# Side-chain chemistry at a nanobody interface on the archaeal protein TES1_1155

## The target surface

The target, TES1_1155, is an archaeal protein annotated as DNA-binding, and the chain considered here may be only one domain of it. Its surface poses a mixed chemical problem. Greasy side chains that favor burial lie among glutamines that want hydrogen-bonding partners and among lysines and arginines that repel positive charge. A binder must satisfy all three kinds of neighbor at once.

Target sequence: MAEDIEEIRKRKLMELQRRLAEQQKAEEEAARQQAELEAQIQAILRRILTPEARERLARVKLVRPELAQQVELILVQLYQTGQIREKIDDMKLKKILAQIDARTRREFRIKW

The binder is a nanobody, a single antibody domain that makes contact largely through its loops (CDRs). Residues are numbered sequentially along the chain shown, not by an antibody scheme.

Starting binder sequence: EVQLVESGGGLVQAGGSLRLSCVASGITLDDNREAWYRQPPGNERDWVATILLGIEFYADSVKGRFTVSRDNAKNTLYLQMNSLEPEDTATYYCWDGNNNIWGQGTLVTVSS

Structure prediction before any mutation:
């Protein structure tokens, strides 16, 4: 009777430990995949942005990470489809940032 | 129903000009990625030009000769083609990147 209860407790503890280990493994894999994707994005940006444009995007990412991420994804898509033939300079990047920012502000305009 | 309809193709002598139009219905072009592609006879579809939020990108083979533009009031994408060469002979397609919709194409034939 007491031995049966202790066996049940040990079995439940082992099952919880197994589930926790599975969760930790899944979280570690997701984090590794995200870091790998970010590294690939940054490698592409180094190829397609001038140094000044890359510095501007980095500064924007500190203040407005959601805006920077939208721009990064669009630029990556253009690169992957072969549409970027020359590096994007600071002036072009500034225009892209400004236009996406303006669109985002229209979408988030509050109705009062 | 979403549709893109190209027009303005035809036969033109080398050195001539044509203006292609792409009228959109069911979608608004004003803040999307829009592009022109072309398919030379017997070949794969090649990218020609993209307009992204008012910024223009061109394939090397057409840069300086072709101009992409958009008239938001008419919901129409344009391709102005100048200094046409026989190598520009192709069926030209309009493409909307946000919806991944293609037009049916308009044939441009450039004779030497």
């Amino acid at each position: 009777m007491a031995e049966d209860i202790e066996e049940i407790r040990k079995r439940k503890l082992m099952e919880l430990q197994r589930r926790l280990a599975e969760q930790q493994k899944a979280e570690e894999e997701a984090a590794r995949q995200q870091a790998e994707l970010e590294a690939q994005i940054q490698a592409i940006l180094r190829r397609i942005l001038t140094p000044e444009a890359r510095e501007r995007l980095a500064r924007v990412k500190l203040v407005r990470p959601e805006l920077a991420q939208q721009v990064e994804l669009i630029l990556v898509q253009l690169y992957q489809t072969g549409q970027i033939r020359e590096k994007i300079d600071d002036m072009k990047l500034k225009k892209i940032l400004a236009q996406i920012d303006a669109r985002t502000r229209r979408e988030f305009r509050i109705k009062w | 129903e979403v549709q893109l309809v190209e027009s303005g193709g035809g036969l033109v002598q080398a050195g001539g000009s044509l203006r292609l139009s792409c009228v959109a219905s069911g979608i608004t072009l004003d803040d999307n990625r829009e592009a022109w592609y072309r398919q030379p006879p017997g070949n794969e579809r090649d990218w020609v030009a993209t307009i992204l939020l008012g910024i223009e990108f061109y394939a090397d083979s057409v840069k300086g000769r072709f101009t992409v533009s958009r008239d938001n009031a008419k919901n129409t994408l344009y391709l102005q083609m100048n200094s046409l060469e026989p190598e520009d002979t192709a069926t030209y397609y309009c493409w909307d990147g946000n919806n991944n919709i293609w037009g049916q194409g308009t044939l441009v034939t450039v004779s030497s």

The target site combines helical residues (Q70, I74, L75, Q77, L78, K92, K95, I96, Q99, I100, R103 and R106) with a connecting loop (G82, Q83, I84, R85 and I88). Structures and binding effects alike are computed here; none has been measured. Each variant is compared with the baseline, meaning the best-ranked design up to that point, which at the outset is the starting binder. No reliable placement on the target is predicted for that binder, so its contacts cannot be described.

## The tip of CDR2

The first variant carries two CDR2 substitutions, L52->K and I55->Y. One replaces a greasy residue with a positive charge, and the other replaces a branched aliphatic side chain with a larger aromatic one bearing a hydroxyl. What L52 and I55 touch beforehand is unknown. When the pair is introduced into the baseline, predicted binding to the target is weakened. The variant has no dependable pose either, so the contacts do not explain the result. Added positive charge near a basic surface is a possible liability, but the two effects cannot be separated. The starting binder remains the baseline.

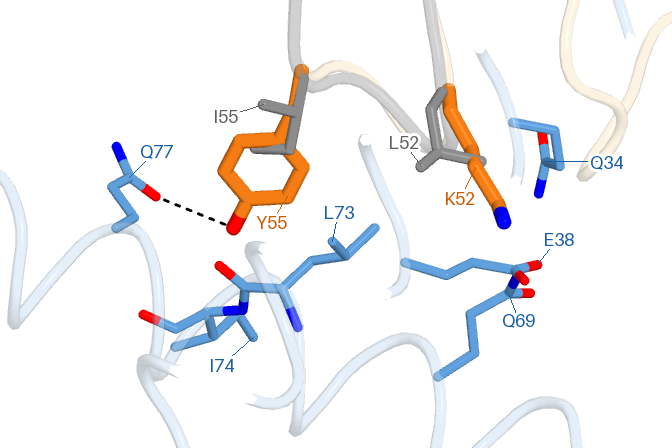
L52->K and I55->Y, with the old side chains in gray, the new ones in orange and target residues, including Q34, E38, Q69 and Q77, in blue. Dashes in these pictures mark polar contacts in a single prediction; some don't hold up in repeat predictions, and the text doesn't count them.

The next substitution is G54->S, also in CDR2. It gives a residue with no side chain a small hydroxyl group, again from a baseline whose contacts are unresolved. Adding G54->S to the binder should make binding tighter, according to the prediction. S54 now hydrogen-bonds to target Q99, both through its backbone and through a further hydrogen bond. A small polar residue plausibly suits a glutamine neighbor. S54 is carried forward, and the new baseline has a pose from which contacts can be read.

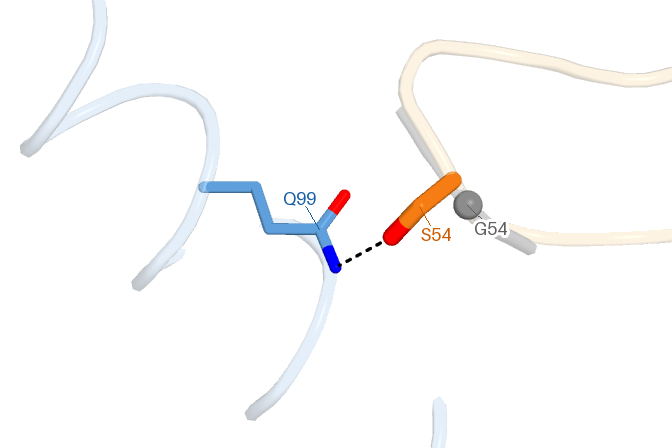
G54->S, drawn with target residue Q99.

## CDR1 and the second half of CDR2

R33, in CDR1, packs against target Q77 and L78 and hydrogen-bonds to T81 and Q83. The substitution R33->Y exchanges its long, charged side chain for an aromatic ring with a hydroxyl. The R33->Y variant looks like a far worse binder than the baseline in the computed ranking. Its position on the target is no longer resolved. A likely reason is that tyrosine, in this setting, does not make up for the arginine's several polar contacts. R33 stays in the baseline.

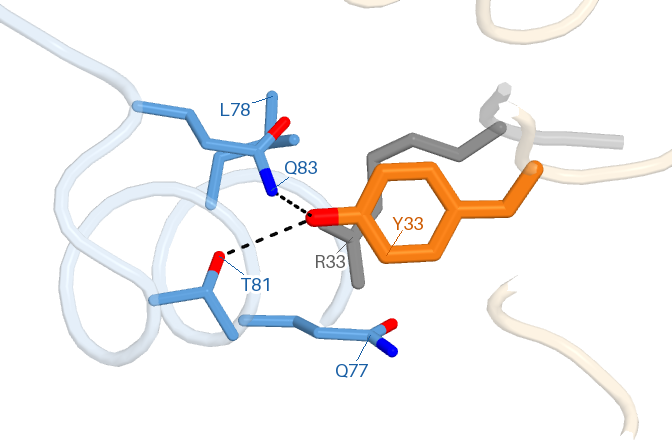
R33->Y, drawn with target residues Q77, L78, T81 and Q83.

E56 lies in CDR2 and makes only a slight contact with target K92. The substitution E56->T removes its negative charge and leaves a shorter, neutral side chain. When E56->T is introduced into the baseline, predicted binding is strongly weakened, and the modelled complex loses its definition. Losing an acidic group beside a lysine is a reasonable explanation in direction, though so light a contact does not account for the size of the effect. E56 is retained.

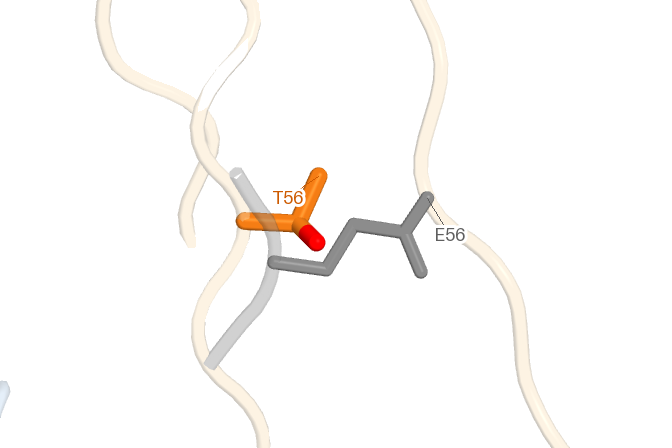
E56->T, with no target residue close enough to be drawn.

Two neighboring CDR2 residues change together in the next variant, F57->I and Y58->D. F57 packs its aromatic ring against target L78, I88 and K92, while Y58 lightly touches R85. Adding both substitutions should make binding much weaker, by the same kind of prediction. No trustworthy arrangement of the two proteins remains. Isoleucine is still greasy but lacks the broad ring of phenylalanine, which may cost packing. Aspartate might have been expected to suit R85, so charge alone offers no explanation for its part. The pair cannot be divided into separate effects, and F57 and Y58 both stay.

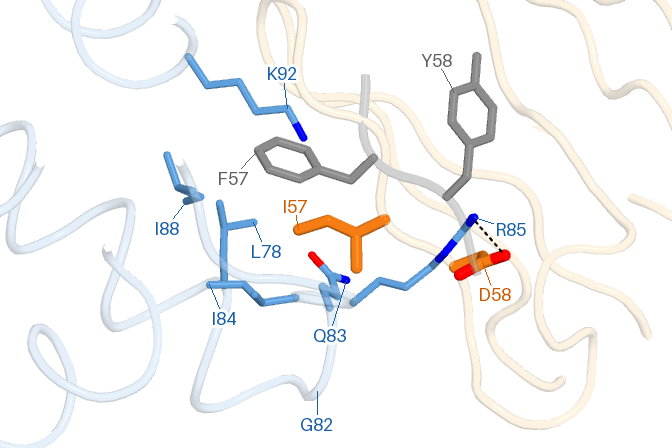
F57->I and Y58->D, drawn with target residues including L78, R85, I88 and K92.

## Positions 33, 35 and 53

The next variant joins R33->W in CDR1 to L53->G in CDR2. R33 still has its packing on Q77 and L78 and its hydrogen bonds to T81 and Q83; L53 packs against Q99 and I100. The R33->W, L53->G variant looks like a far worse binder than the baseline, as modelled. Neither new residue can be assigned a reliable contact. The variant gives up polar contacts at one position and greasy packing at the other, and either loss could contribute. The baseline keeps R33 and L53.

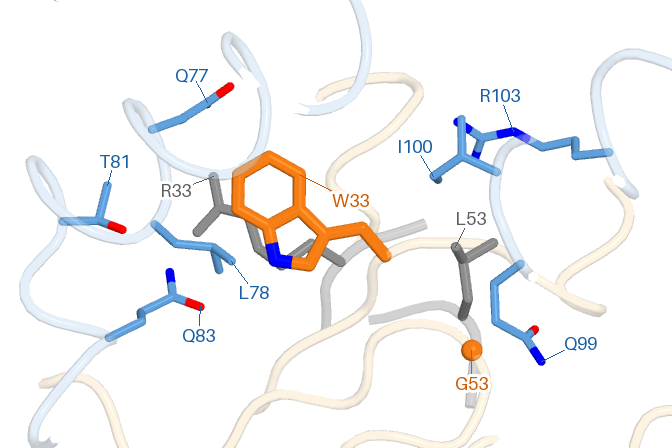
R33->W and L53->G, drawn with target residues including Q77, L78, Q83, Q99 and I100.

L53->G appears again, this time with A35->S in CDR1. A35 makes a marginal contact with target Q83, and L53 has the packing on Q99 and I100 just described. When A35->S and L53->G are introduced into the baseline, binding to the target is predicted to improve. S35 still only grazes Q83, and G53 keeps just a light contact with Q99. The other changes lie around them: R33 exchanges its hydrogen bonds to T81 and Q83 for one to Q77, W47 gives up packing on R85 and gains a hydrogen bond to Q83, and L52 now packs on I96. A smaller residue at 53 may let the surrounding contacts rearrange, but the credit cannot be assigned to either substitution. S35 and G53 both join S54 in the new baseline.

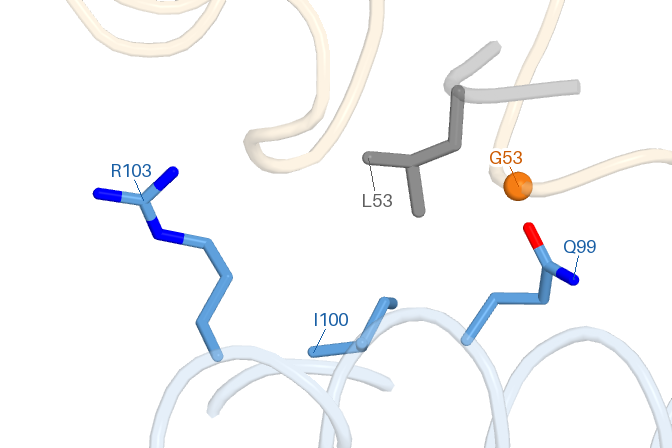
L53->G from the variant that also carries A35->S, drawn with target residues Q99, I100 and R103.

S35 is then replaced by a much larger, positively charged residue, S35->R. The serine it displaces has only its faint contact with Q83. Adding S35->R to the binder should make binding much weaker, on the computed ranking. The predicted complex falls apart as a readable model. The likely problem is bulk, perhaps with the added charge, at a position occupied until now by small residues. S35 remains.

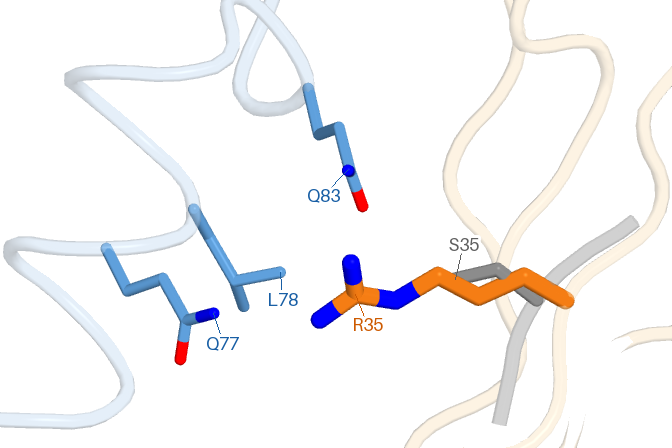
S35->R, drawn with target residues Q77, L78 and Q83.

S35->N tests the same position with a neutral side chain that is polar like serine but larger. It starts from the same slight contact with Q83. The S35->N variant looks like a far worse binder than the baseline, again as a prediction. It too lacks a well-supported pose. Since asparagine carries no charge, size is the simplest inference that covers both replacements of S35. The serine is kept.

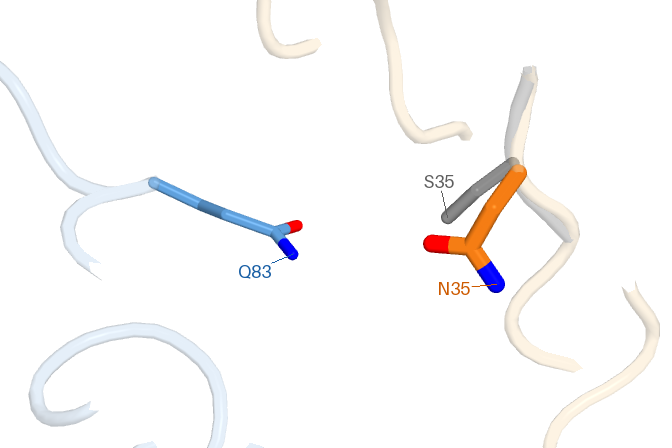
S35->N, drawn with target residue Q83.

Another paired variant combines R33->I with G53->L, the latter restoring the earlier leucine. In the current baseline R33 hydrogen-bonds to Q77, and G53 lightly meets Q99. When R33->I and G53->L are introduced, predicted binding is strongly weakened. The model gives no firm contacts for I33 or L53. Isoleucine cannot form the side-chain hydrogen bond available to arginine, which may matter beside a glutamine, but the change at 53 is not isolated from it. R33 and G53 stay.

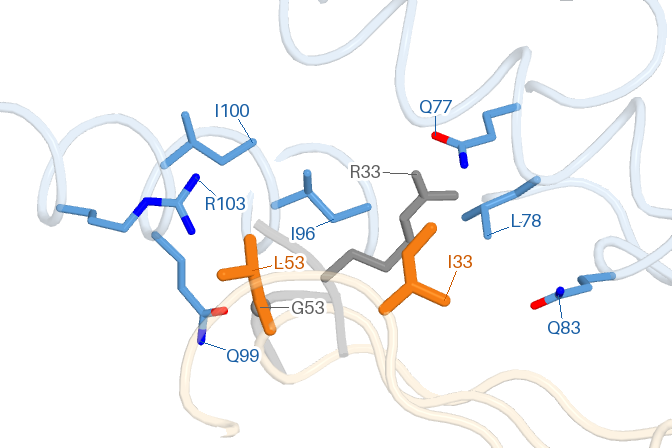
R33->I and G53->L, drawn with target residues including Q77, L78, Q99 and I100.

R33->E then changes position 33 alone, reversing its charge while keeping a polar side chain. The residue being replaced still has its hydrogen bond to Q77. Adding R33->E should make binding much weaker, if the prediction holds. Its contacts cannot be read with any certainty. Glutamate could in principle hydrogen-bond to a glutamine, so polarity alone is not enough; the reversed charge or altered shape may be at fault. R33 is retained.

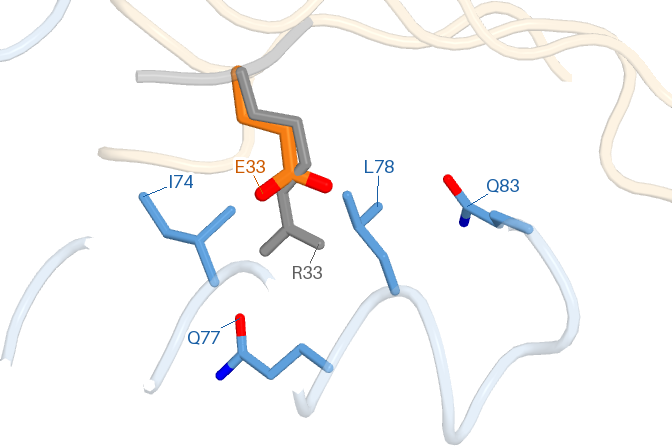
R33->E, drawn with target residues I74, Q77, L78 and Q83.

## CDR2 against the lysine-bearing helix

I55, in CDR2, packs against target K92, K95 and I96. The substitution I55->K replaces its compact greasy side chain with a long, positively charged one. The I55->K variant looks like a far worse binder than the baseline in the modelled comparison. The binder no longer has a clear seat on the target. Here plain chemistry offers a good inference: a lysine placed near two target lysines should meet repulsion, and the greasy packing is lost as well. I55 stays.

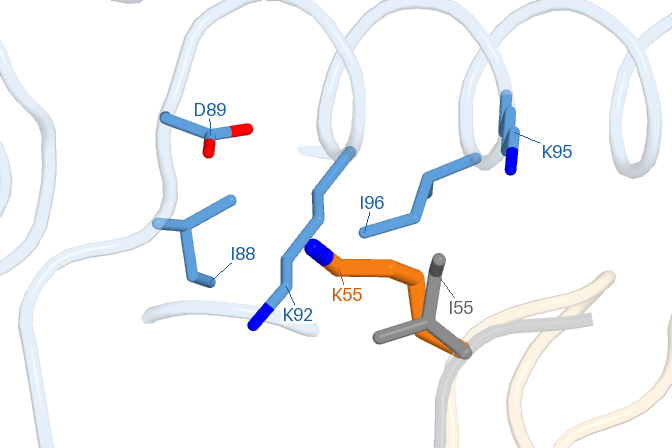
I55->K, drawn with target residues including K92, K95 and I96.

The next variant changes both loops, with D30->G in CDR1 and S54->K in CDR2. D30 makes a slight contact with target R103, and S54 lies lightly against K95 and Q99. When the two substitutions are introduced into the baseline, binding is predicted to be weakened, though less severely than with I55->K. G30 has no lasting contact with the target, and K54 retains only a light one with Q99. Both changes make the binder more positive, one by removing an acid and the other by adding a base, which suits a basic surface poorly. Their shares are unknown. D30 and S54 remain.

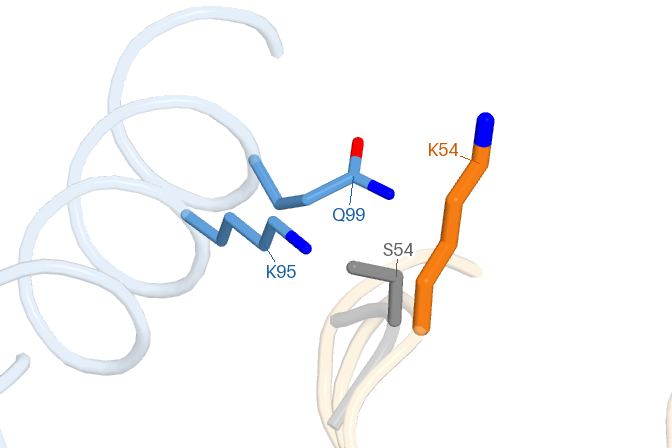
S54->K from the variant that also carries D30->G, drawn with target residues K95 and Q99.

L52->I and G53->H come next, side by side in CDR2. L52 packs on target I74 and I96, while G53 has its light contact with Q99. Adding both should make binding much weaker, as predicted. The model no longer supports a definite interface. Isoleucine is as greasy as leucine but differently branched, whereas histidine is far larger than glycine; crowding at 53 is a possible cause, but the pair does not isolate it. L52 and G53 are kept.

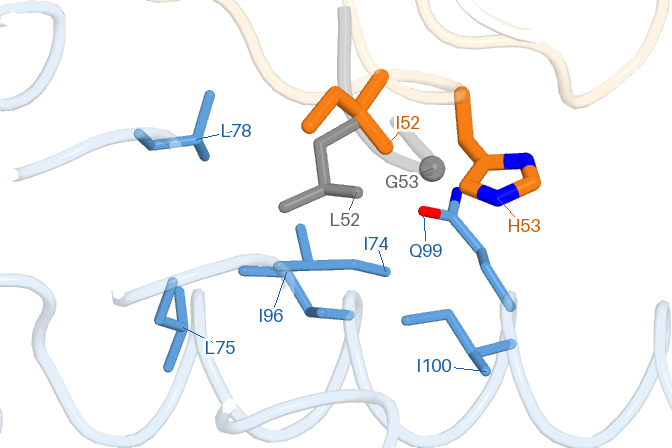
L52->I and G53->H, drawn with target residues including I74, L78, I96 and Q99.

## The edge of CDR1 and the greasy patch

T28 sits in CDR1 and has no stable contact with the target. The substitution T28->Y gives it a much larger aromatic side chain. The T28->Y variant looks like neither a better nor a worse binder than the baseline, by prediction. Y28 makes no lasting contact either. The simplest inference is that this position lies outside the working interface, so extra size brings no benefit. T28 is kept.

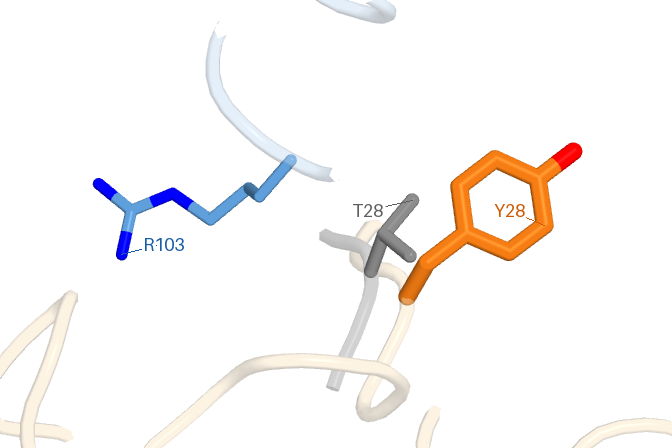
T28->Y, drawn with target residue R103.

R33->W returns in a new pairing, with S54->G. R33 has its hydrogen bond to Q77, and S54 has light contacts with K95 and Q99. When R33->W and S54->G are introduced into the baseline, predicted binding is improved. W33 packs against I74, Q77 and L78, and G54 keeps a faint contact with K95; a salt bridge between binder K63 and target E86 disappears. The broad, greasy indole probably suits the two aliphatic neighbors. Yet the earlier R33->W variant, which already had G53 but carried A35 and S54, fares far worse, so tryptophan's value appears to depend on its surroundings. The contacts do not show which difference matters. W33 and G54 enter the baseline beside S35 and G53.

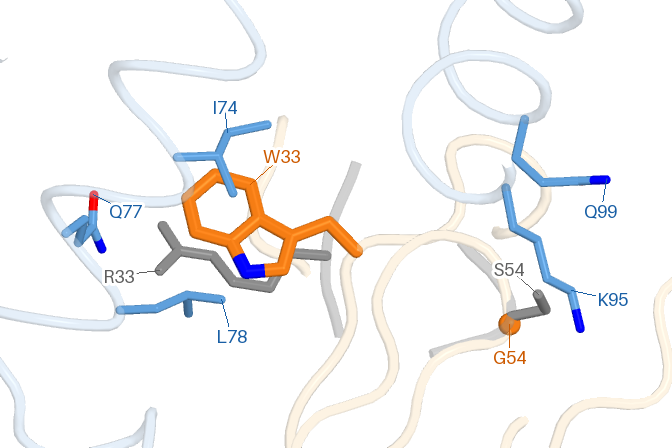
R33->W and S54->G, drawn with target residues I74, Q77, L78, K95 and Q99.

F57->L now revisits the aromatic position in CDR2 by itself. F57 packs on target L78 and I88, and leucine would keep the greasy character while removing the ring. Adding F57->L should make binding much weaker, according to the model. This time a contact can be seen: L57 packs on Q83 in place of L78 and I88. The likely cost is the loss of aromatic, greasy packing in exchange for a more polar neighbor. F57 therefore stays.

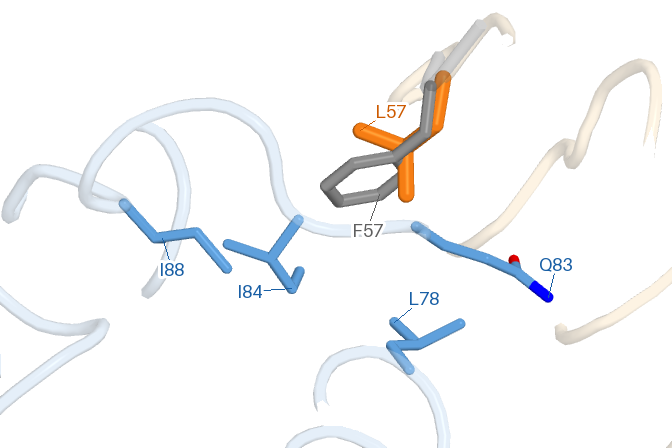
F57->L, drawn with target residues L78, Q83, I84 and I88.

## The complete interface

The best-ranked design is the baseline carrying W33, S35, G53 and G54. Relative to the starting binder it has three net substitutions, R33->W, A35->S and L53->G, because position 54 has returned to glycine. Its predicted binding is far better than the starting binder's, although confidence in the modelled interface is only moderate.

Final binder sequence: EVQLVESGGGLVQAGGSLRLSCVASGITLDDNWESWYRQPPGNERDWVATILGGIEFYADSVKGRFTVSRDNAKNTLYLQMNSLEPEDTATYYCWDGNNNIWGQGTLVTVSS

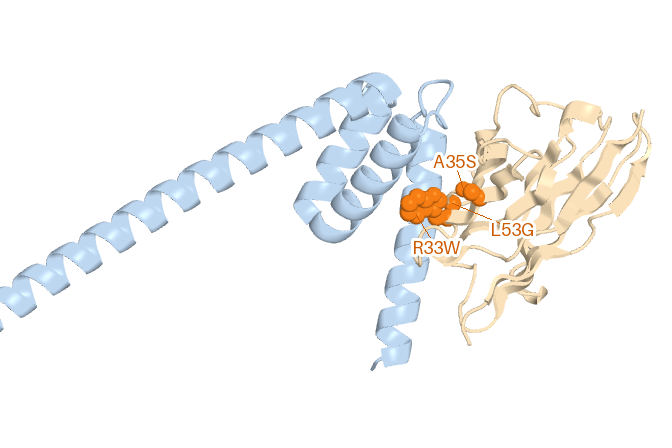
The whole final complex, with the target in pale blue, the binder in pale orange and the side chains that differ from the start as orange spheres.

## What this target wants from a binder

The predictions favor a greasy center. In the final model, binder W33 packs on target I74, Q77 and L78; L52 on I74 and I96; I55 on K92, K95 and I96; and F57 on L78 and I88. Position 57 appears to need an aromatic ring, since leucine alone is predicted to cost much binding and isoleucine does no better when paired with Y58->D. Position 55 favors a compact aliphatic residue over lysine. Leucine is the safest choice at 52, though its replacements are tested only in pairs.

Position 33 depends on context. Arginine serves the earlier baselines through polar contacts, and tryptophan serves the final one through packing, but tryptophan fails in a different setting. Position 35 favors small residues, with arginine and asparagine both predicted to be harmful. Glycine at 53 belongs to the best design, yet its own contribution is never isolated. Position 54 accepts serine or glycine, while lysine there is tested only alongside the loss of D30.

Around this center, polar and acidic groups complete the fit. Y37, W47 and T50 hydrogen-bond to target Q83, while D30 and D60 form salt bridges with R106 and R85; N98, in CDR3, packs on R103. Keeping acids near the target's basic residues is favored, and E56 also seems worth keeping, though its light contact explains little. What the predictions advise against is added positive charge near K92 and K95, bulk at position 35, and loss of the ring at position 57. Enlarging position 28, which does not reach the target, is expected to gain nothing.